The binder covers a mostly helical surface of a DUF2267 domain-containing protein from Corallococcus, where charged side chains surround a nonpolar stretch rich in leucine, phenylalanine and proline. It is a three-helix minibinder of 63 residues.

Target sequence: MAQAHETEAEKQARHERRHDAHLRATYAAFLKHLTEVSGLPPKLAESAAVSVLGALERRILPEGARNLEAQLPRLLVAFLPPLEERTPRLQRFGREALVESVAEDLEMPVDHAELVVRAVLRAFQDQISEGEADKVASNLPADLQALWRLTQ

Starting binder: MDDEFKYFERRRARIFLRNGRRWFGSPEDGLRYLERQAENEEDEEVRRVLRRYIKEIRAILAQ

Folding the sequences together gives this model.
Amino acid sequence: MAQAHETEAEKQARHERRHDAHLRATYAAFLKHLTEVSGLPPKLAESAAVSVLGALERRILPEGARNLEAQLPRLLVAFLPPLEERTPRLQRFGREALVESVAEDLEMPVDHAELVVRAVLRAFQDQISEGEADKVASNLPADLQALWRLTQ
Amino acid sequence: MDDEFKYFERRRARIFLRNGRRWFGSPEDGLRYLERQAENEEDEEVRRVLRRYIKEIRAILAQ
């Protein structure tokens, strides 16, 4: 007996379920990796990723930010304000201000926040190609380039 | 456990509010932009996540 033919509505529903599962799996895999490299509890790791990404993207021109976000899990970037509506404060803060904003967001000492920032940046770089990582770095001032490249 | 989950959800909401201040000059403008993002988002899963976070942010603002 022939298998029942799947309707177009059923095909669409299955595609949507697979797409949704992929989005969640990609995000979950990223957070698991970040938890492992940072040692943070999962929910704090999520907050760290959102905080660091937001701070980093305030220093990246919109084209660079768009390119970086295209390489990151969709559910992570959903936490950010829309790219088109971000203000022009992009050029006024460096490494210390970035780390301080993360320390404030995570309610931790600046020294600990710096270690977390490094772990998050490493986790972002693990998600993207070396070519894209170089493009992100080229859009940053020198002190943030050093932090992004993890040259210690 | 339940209190710890609520604490982490509140931190996430506070980060969104701070980002509103950092990007746009006020937390309320940040919320308004996030609401617009949710209305314009075509992906159902992403839209559902955004609406959940908007609900959490509104709860913080109501306190």
């Amino acid at each position: 007996m022939a298998q029942a033919h799947e309707t177009e509505a059923e095909k669409q529903a299955r595609h949507e379920r697979r797409h949704d599962a992929h989005l969640r799996a990609t995000y979950a895999a990223f957070l698991k990796h970040l938890t492992e490299v940072s040692g943070l509890p999962p929910k704090l790791a999520e907050s760290a990723a959102v905080s660091v990404l937001g701070a980093l993207e305030r220093r990246i021109l919109p084209e660079g930010a768009r390119n970086l976000e295209a390489q990151l899990p969709r559910l992570l970037v959903a936490f950010l304000p829309p790219l088109e509506e971000r203000t022009p404060r992009l050029q006024r803060f460096g490494r210390e201000a970035l780390v301080e904003s993360v320390a404030e967001d995570l309610e931790m000492p600046v020294d600990h926040a710096e270690l977390v920032v490094r772990a998050v940046l490493r986790a972002f770089q693990d998600q993207i190609s070396e070519g894209e990582a170089d493009k992100v770095a080229s859009n940053l001032p020198a002190d943030l380039q050093a932090l992004w490249r993890l040259t210690q | 456990m339940d209190d710890e989950f609520k604490y982490f959800e509140r931190r996430r909401a506070r980060i969104f509010l701070r980002n509103g201040r950092r990007w746009f000059g006020s937390p309320e403008d940040g919320l308004r932009y996030l609401e617009r993002q949710a209305e314009n988002e075509e992906d159902e899963e992403v839209r559902r996540v955004l609406r959940r976070y908007i609900k959490e942010i509104r709860a913080i603002l109501a306190q």

At the start, the binder's first helix runs from the target's Lys43 past the acidic Glu104, Asp105 and Glu107 to Arg58. Its second helix meets target Pro82 and Glu85, and its third lies against target Arg24, Arg74, Ala78 and Phe79. Every structure and binding effect described here is computed, and none is measured. Each round mutates the current lead, initially this starting binder.

## Round 1

For the R22M/R36Y/L50Q variant, predicted binding to the target deteriorates. In the first helix, Met22 still rests on target Arg58 but cannot keep arginine's salt bridges to Glu104 and Asp105. In the second, Tyr36 gives up the bridge to target Glu85, and in the third, polar Gln50 only grazes target Ala78. Any of these losses could be responsible.

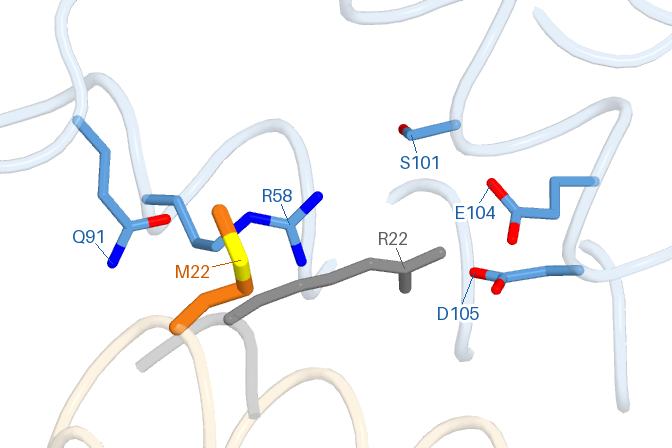
R22M near target Arg58, Gln91, Glu104 and Asp105, with the old side chain gray, the new one orange and target residues blue. Here and below, any dashes link polar atoms that lie close in one sampled model; the text goes by what most predictions agree on, which may be fewer bonds.

## Round 2

Given R12E/D43S/E45R, the model would expect greatly diminished binding, and it finds no reliable placement for the variant. In the lead, binder Arg12 pairs with target Glu46, Glu45 pairs with target Arg24, and the loop residue Asp43 hydrogen-bonds to target His19. The two charge reversals would plausibly turn both salt bridges into repulsions.

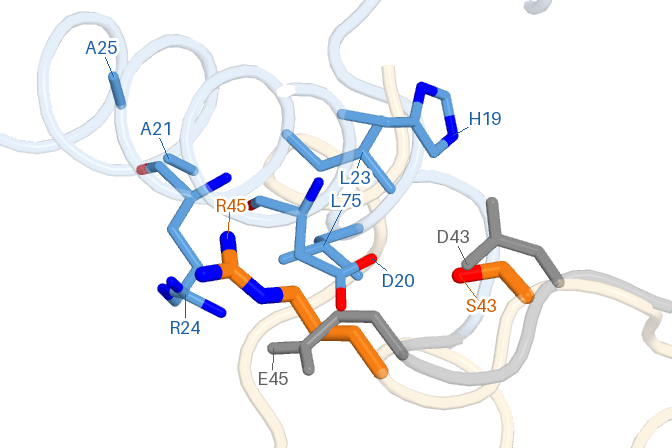
E45R and D43S, overlaid on the earlier design's pose, near target His19, Asp20 and Arg24.

## Round 3

For R18K, the prediction is weaker binding. Lysine keeps this first-helix position's salt bridges to target Glu104 and Asp105 but no longer packs against Glu104, and binder Val46 loses touch with target Arg74. Charge alone seems insufficient here, perhaps because arginine's broad guanidinium group offers more contact surface.

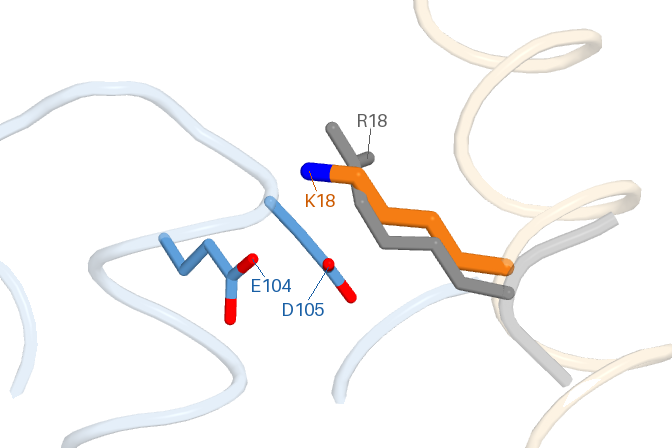
R18K beside target Glu104 and Asp105.

## Round 4

Relative to the current lead, F24I/D43K/E45A is predicted to bind worse. Binder Ile24 loses the aromatic ring's contact with target Pro81, Lys43 touches target His19 without aspartate's hydrogen bond, and Ala45 cannot pair with target Arg24. Removing two acids from the vicinity of target Asp20 apparently does not compensate.

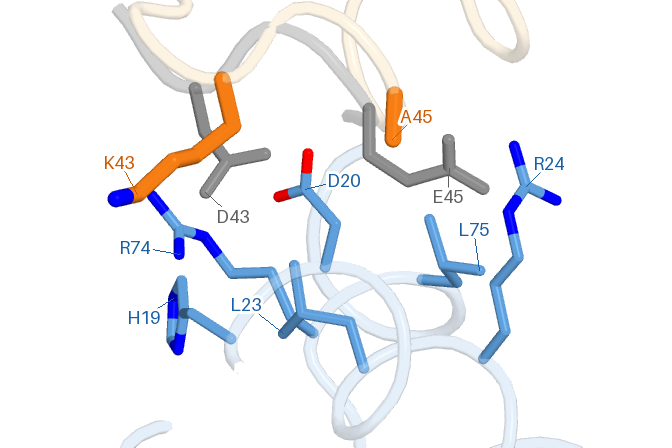
E45A and D43K near target His19, Asp20 and Arg24.

## Round 5

With R11M/I15H/Y53I, predicted binding deteriorates sharply, and no dependable complex emerges. The lead's Arg11 lies on target Leu44 and Leu106 while pairing with Glu107, its Ile15 fits against target Ser47, Ser51 and Asp105, and its Tyr53 covers target Phe79. Methionine removes the charge, histidine brings a polar ring to a packed site, and isoleucine shortens the reach, though their effects cannot be separated.

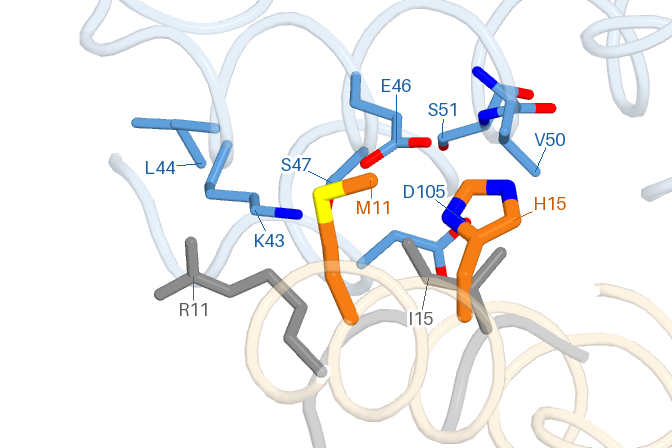
I15H and R11M, overlaid on the earlier design's pose, near target Leu44, Ser47, Ser51 and Asp105.

## Round 6

Given I15N/R18H/R22Q, the model would expect much weaker binding, and the binder's position becomes uncertain. Both arginines that pair with target Glu104 and Asp105 go at once, while the nonpolar Ile15 beside them becomes an amide. This likely leaves the target's acidic patch without a charged partner and loosens the adjacent packing.

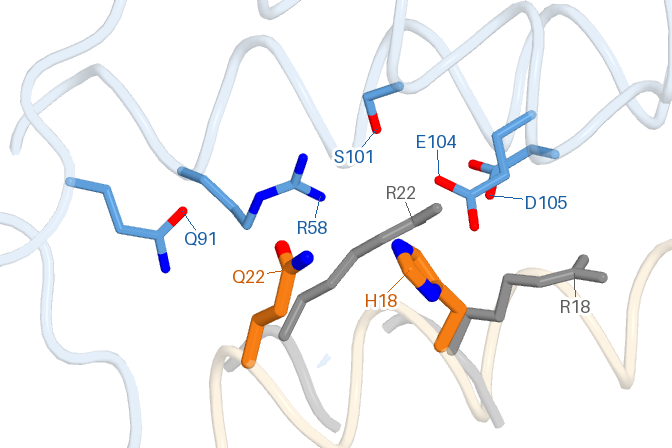
R22Q and R18H near target Arg58, Glu104 and Asp105.

## Round 7

For Y33V, the prediction is better binding, and the variant becomes the current lead. Valine in the second helix touches target Glu85, as tyrosine did. Elsewhere, binder Ile15 slips from target Ser51 and binder Phe16 from target Phe79. The large ring is evidently dispensable, but the contacts do not explain the gain.

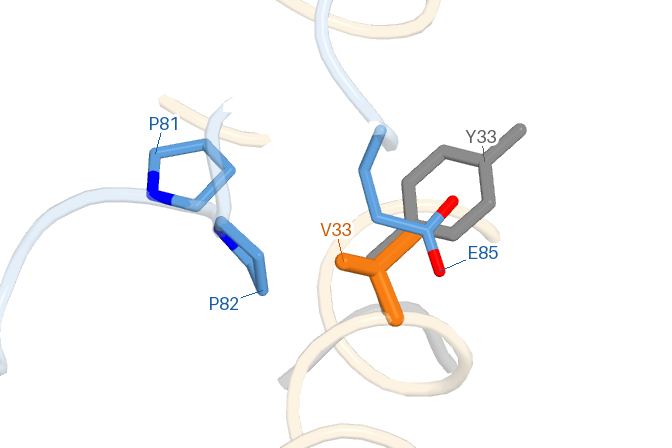
Y33V beside target Pro81, Pro82 and Glu85.

## Round 8

Relative to the current lead, W23Y/F24E/Y53L is expected to bind far worse, with no trustworthy binding geometry. The lead's Trp23, late in the first helix, nestles among target Glu57, Arg58, Pro81 and Arg86, and its Phe24 rests on target Pro81 and Glu85. Tyrosine offers a smaller ring, and glutamate would set one acid beside another. Leu53 also removes a ring from target Phe79, so the cause is ambiguous.

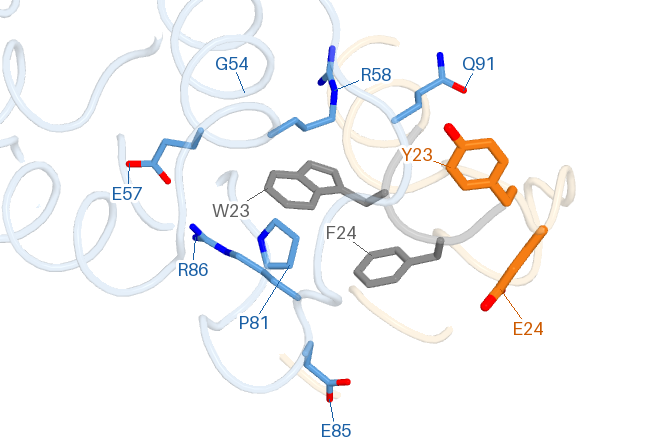
W23Y and F24E, overlaid on the earlier design's pose, near target Glu57, Arg58, Pro81, Glu85 and Arg86.

## Round 9

For the R22D/W23Y/Y53L variant, computed binding deteriorates severely, again without a credible complex. Asp22 would bring negative charge toward target Glu104 and Asp105, which arginine attracted. Binder Phe24 is intact this time, so suspicion also falls on the two mutations shared with the previous round.

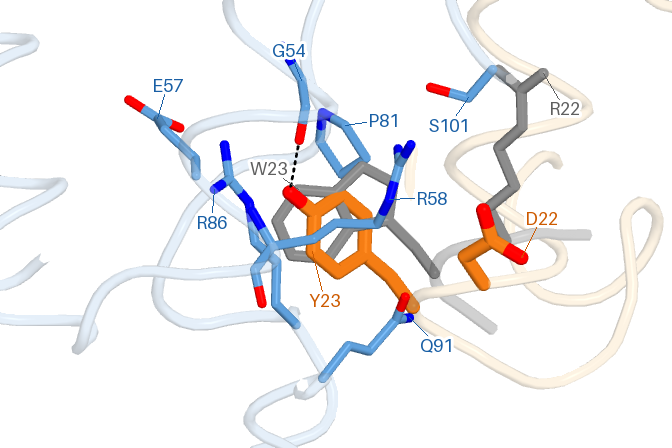
W23Y and R22D near target Glu57, Arg58, Pro81 and Arg86.

## Round 10

Given F5W/F8V/E41R, the model would expect diminished binding. Early in the first helix, Trp5 gains contact with target Lys43, and the smaller Val8 still touches it. In the loop, Arg41 replaces a salt bridge to target Arg74 with a like-charge encounter. That reversal is a plausible cause, although binder Asp43 takes over the pairing.

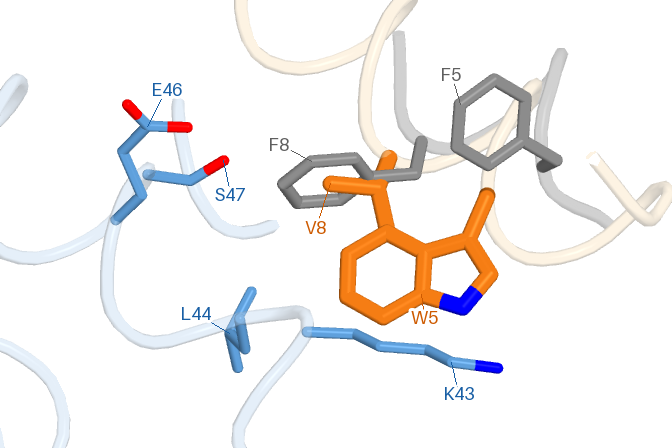
F8V and F5W near target Lys43, Leu44 and Ser47.

## Round 11

For V49I, the prediction is essentially no difference, and the lead is retained. The extra methyl group lets this third-helix residue pack against target Leu75, which valine hardly reaches. However, binder Leu50 loses its contact with target Ala78, so gains and losses may cancel.

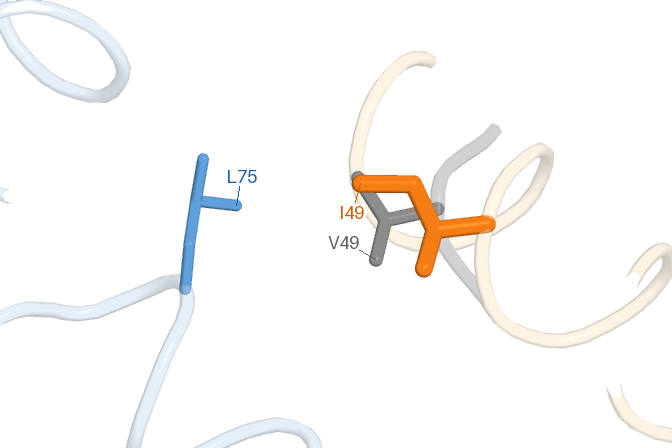
V49I beside target Leu75.

## Round 12

Relative to the current lead, R14H/F16Y/E44M is predicted to bind better, and all three mutations are carried forward. Binder Tyr16 packs on target Phe79, which phenylalanine only brushed, and hydrogen-bonds to the backbone of target Ala78. Met44 removes an acid near target Glu16, while His14 surrenders a salt bridge to target Glu107. The new hydrogen bond and the relieved repulsion could both contribute, but neither is tested alone.

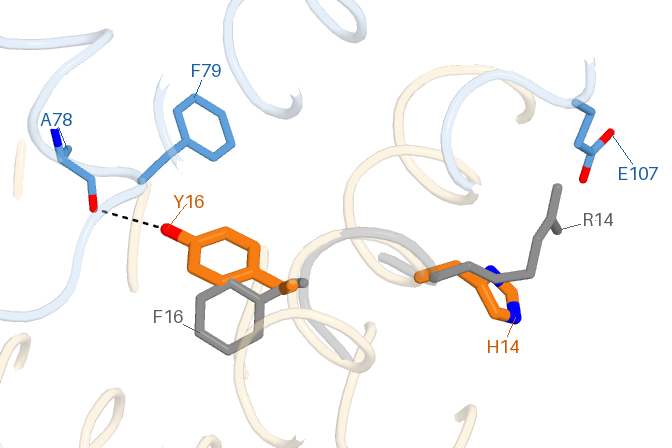
F16Y and R14H with target Ala78, Phe79 and Glu107.

## Round 13

With R22A/M44P/Y53L, modelled binding improves, giving a new lead. Binder Ala22 loses the bridges to target Glu104 and Asp105 but keeps its contact with Arg58 and its backbone hydrogen bond to Gln91. It also ends the like-charge approach to Arg58, although the earlier replacements did so too, in variants that fared worse. Pro44, at the start of the third helix, scarcely meets the target, and Leu53 still covers target Phe79.

Credit cannot be divided, but Arg22 proves dispensable in this setting. Leucine is also tolerated at position 53, which points toward W23Y and its other companions in rounds 8 and 9.

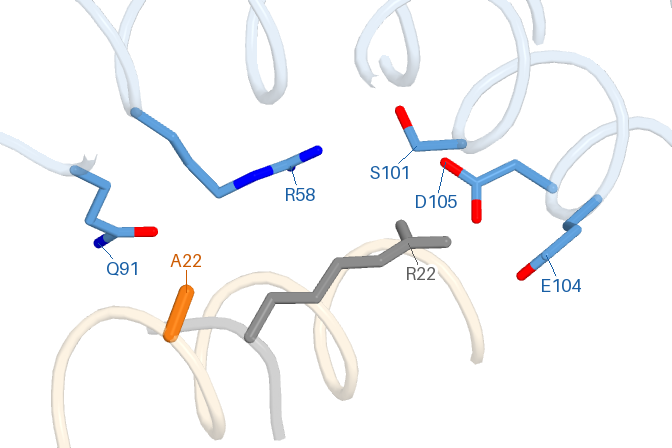
R22A near target Arg58, Gln91, Glu104 and Asp105.

## Round 14

Given V49I on this newer lead, the model would expect largely unaltered binding. Binder Val49 now touches target Phe79, and isoleucine extends the contact to Leu75 and Ala78. Once again, extra packing here brings no clear predicted benefit, and valine stays.

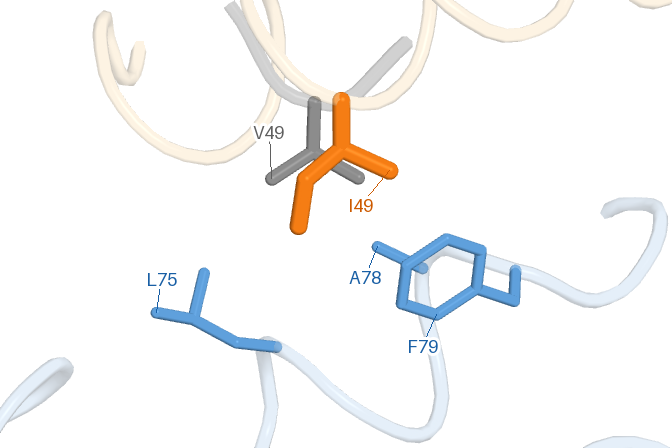
V49I beside target Leu75, Ala78 and Phe79.

## Round 15

For E9Y/W23Y/L50R, the prediction is much weaker binding. Binder Tyr9 gains a contact with target Phe79. Tyr23 hydrogen-bonds to the backbone of target Glu57 and Arg58 but loses the packing on Glu57 and the hydrogen bonds to Thr87 seen with tryptophan. Arg50 makes only glancing contact with target Ala78. Every variant containing W23Y has fared far worse, which suggests that the larger ring matters, though the mutation never appears alone.

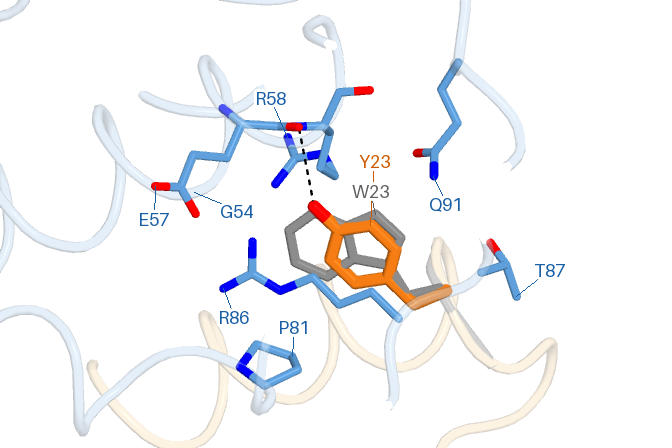
W23Y among target Glu57, Arg58, Pro81, Arg86 and Thr87.

## Round 16

Relative to the current lead, L50I is predicted to bind worse. Isoleucine barely reaches target Ala78, and the distant backbone hydrogen bond from binder Ala22 to target Gln91 disappears. Because the two side chains have the same size and similar hydrophobicity, shape is the likely issue. Glutamine and arginine also made poor contact here.

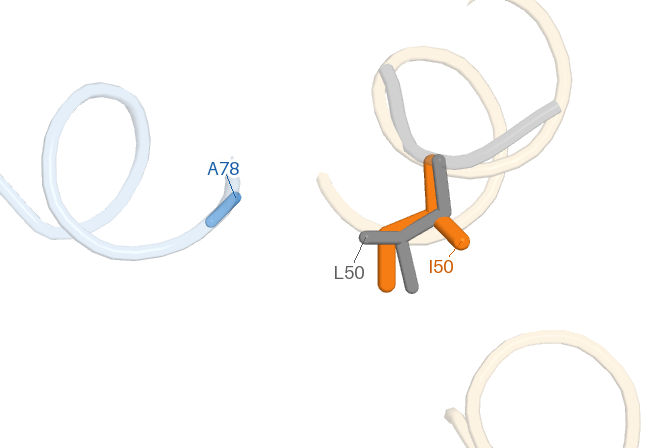
L50I beside target Ala78.

## Round 17

For the F5L/Y7I/R11N variant, predicted binding deteriorates greatly. Binder Leu5 draws back from target Lys43, and Ile7 loses tyrosine's hydrogen bond and packing with target Glu107. Asn11 touches target Leu106 but forfeits the salt bridge to Glu107 and the hydrogen bond to the Asp105 backbone. Binder Arg10 picks up Glu107, apparently without making good these losses.

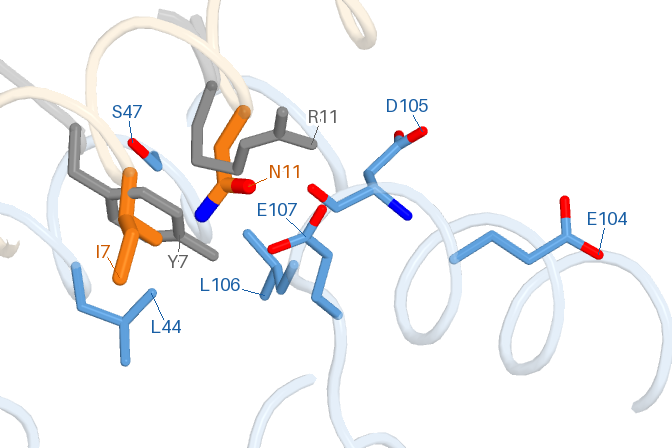
R11N and Y7I near target Asp105, Leu106 and Glu107.

## What the target asks of a binder

The best design is the lead from round 13, which differs from the start by R14H/F16Y/R22A/Y33V/E44P/Y53L. It is predicted to bind far better than the starting binder, with a confidently modelled interface.

Final binder: MDDEFKYFERRRAHIYLRNGRAWFGSPEDGLRVLERQAENEEDPEVRRVLRRLIKEIRAILAQ

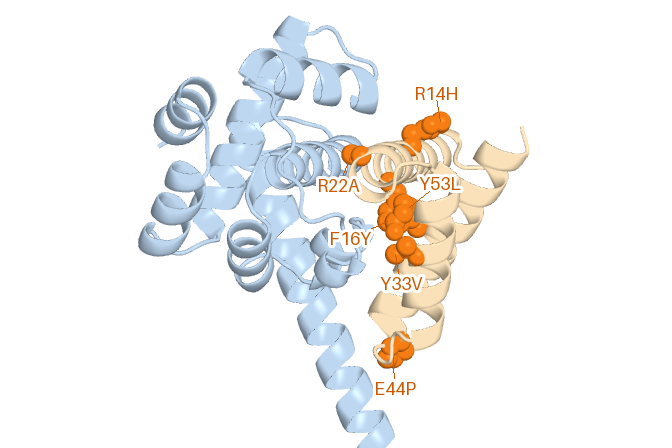
The final complex, with the target pale blue, the binder pale orange and side chains that differ from the start shown as orange spheres.

The predictions favor a first helix that presents arginines to the target's acids: Arg11 to Glu107, Arg12 to Glu46, and Arg18 to Glu104 and Asp105, where lysine does less well. Binder Tyr7 adds a hydrogen bond to target Glu107. Packing comes from binder Phe8 on target Lys43 and Leu44, Ile15 on target Val50 and Ser51, and the aromatic Tyr16, Trp23 and Phe24 around target Pro81.

Elsewhere, the predictions favor binder Glu41 and Glu45 opposite target Arg74 and Arg24, binder Arg36 opposite target Glu85, and aliphatic residues over target Ala78 and Phe79. Position 50 prefers leucine, position 53 accepts it, and position 49 takes valine or isoleucine. Small side chains suffice at binder positions 22 and 33.

The changes to avoid, according to these predictions, are reversing paired charges, making positions 15 or 24 polar, shrinking Trp23 and replacing Leu50. Only the preferences at positions 18, 33, 49 and 50 rest on single mutations; the rest are inferred from combined changes and modelled contacts.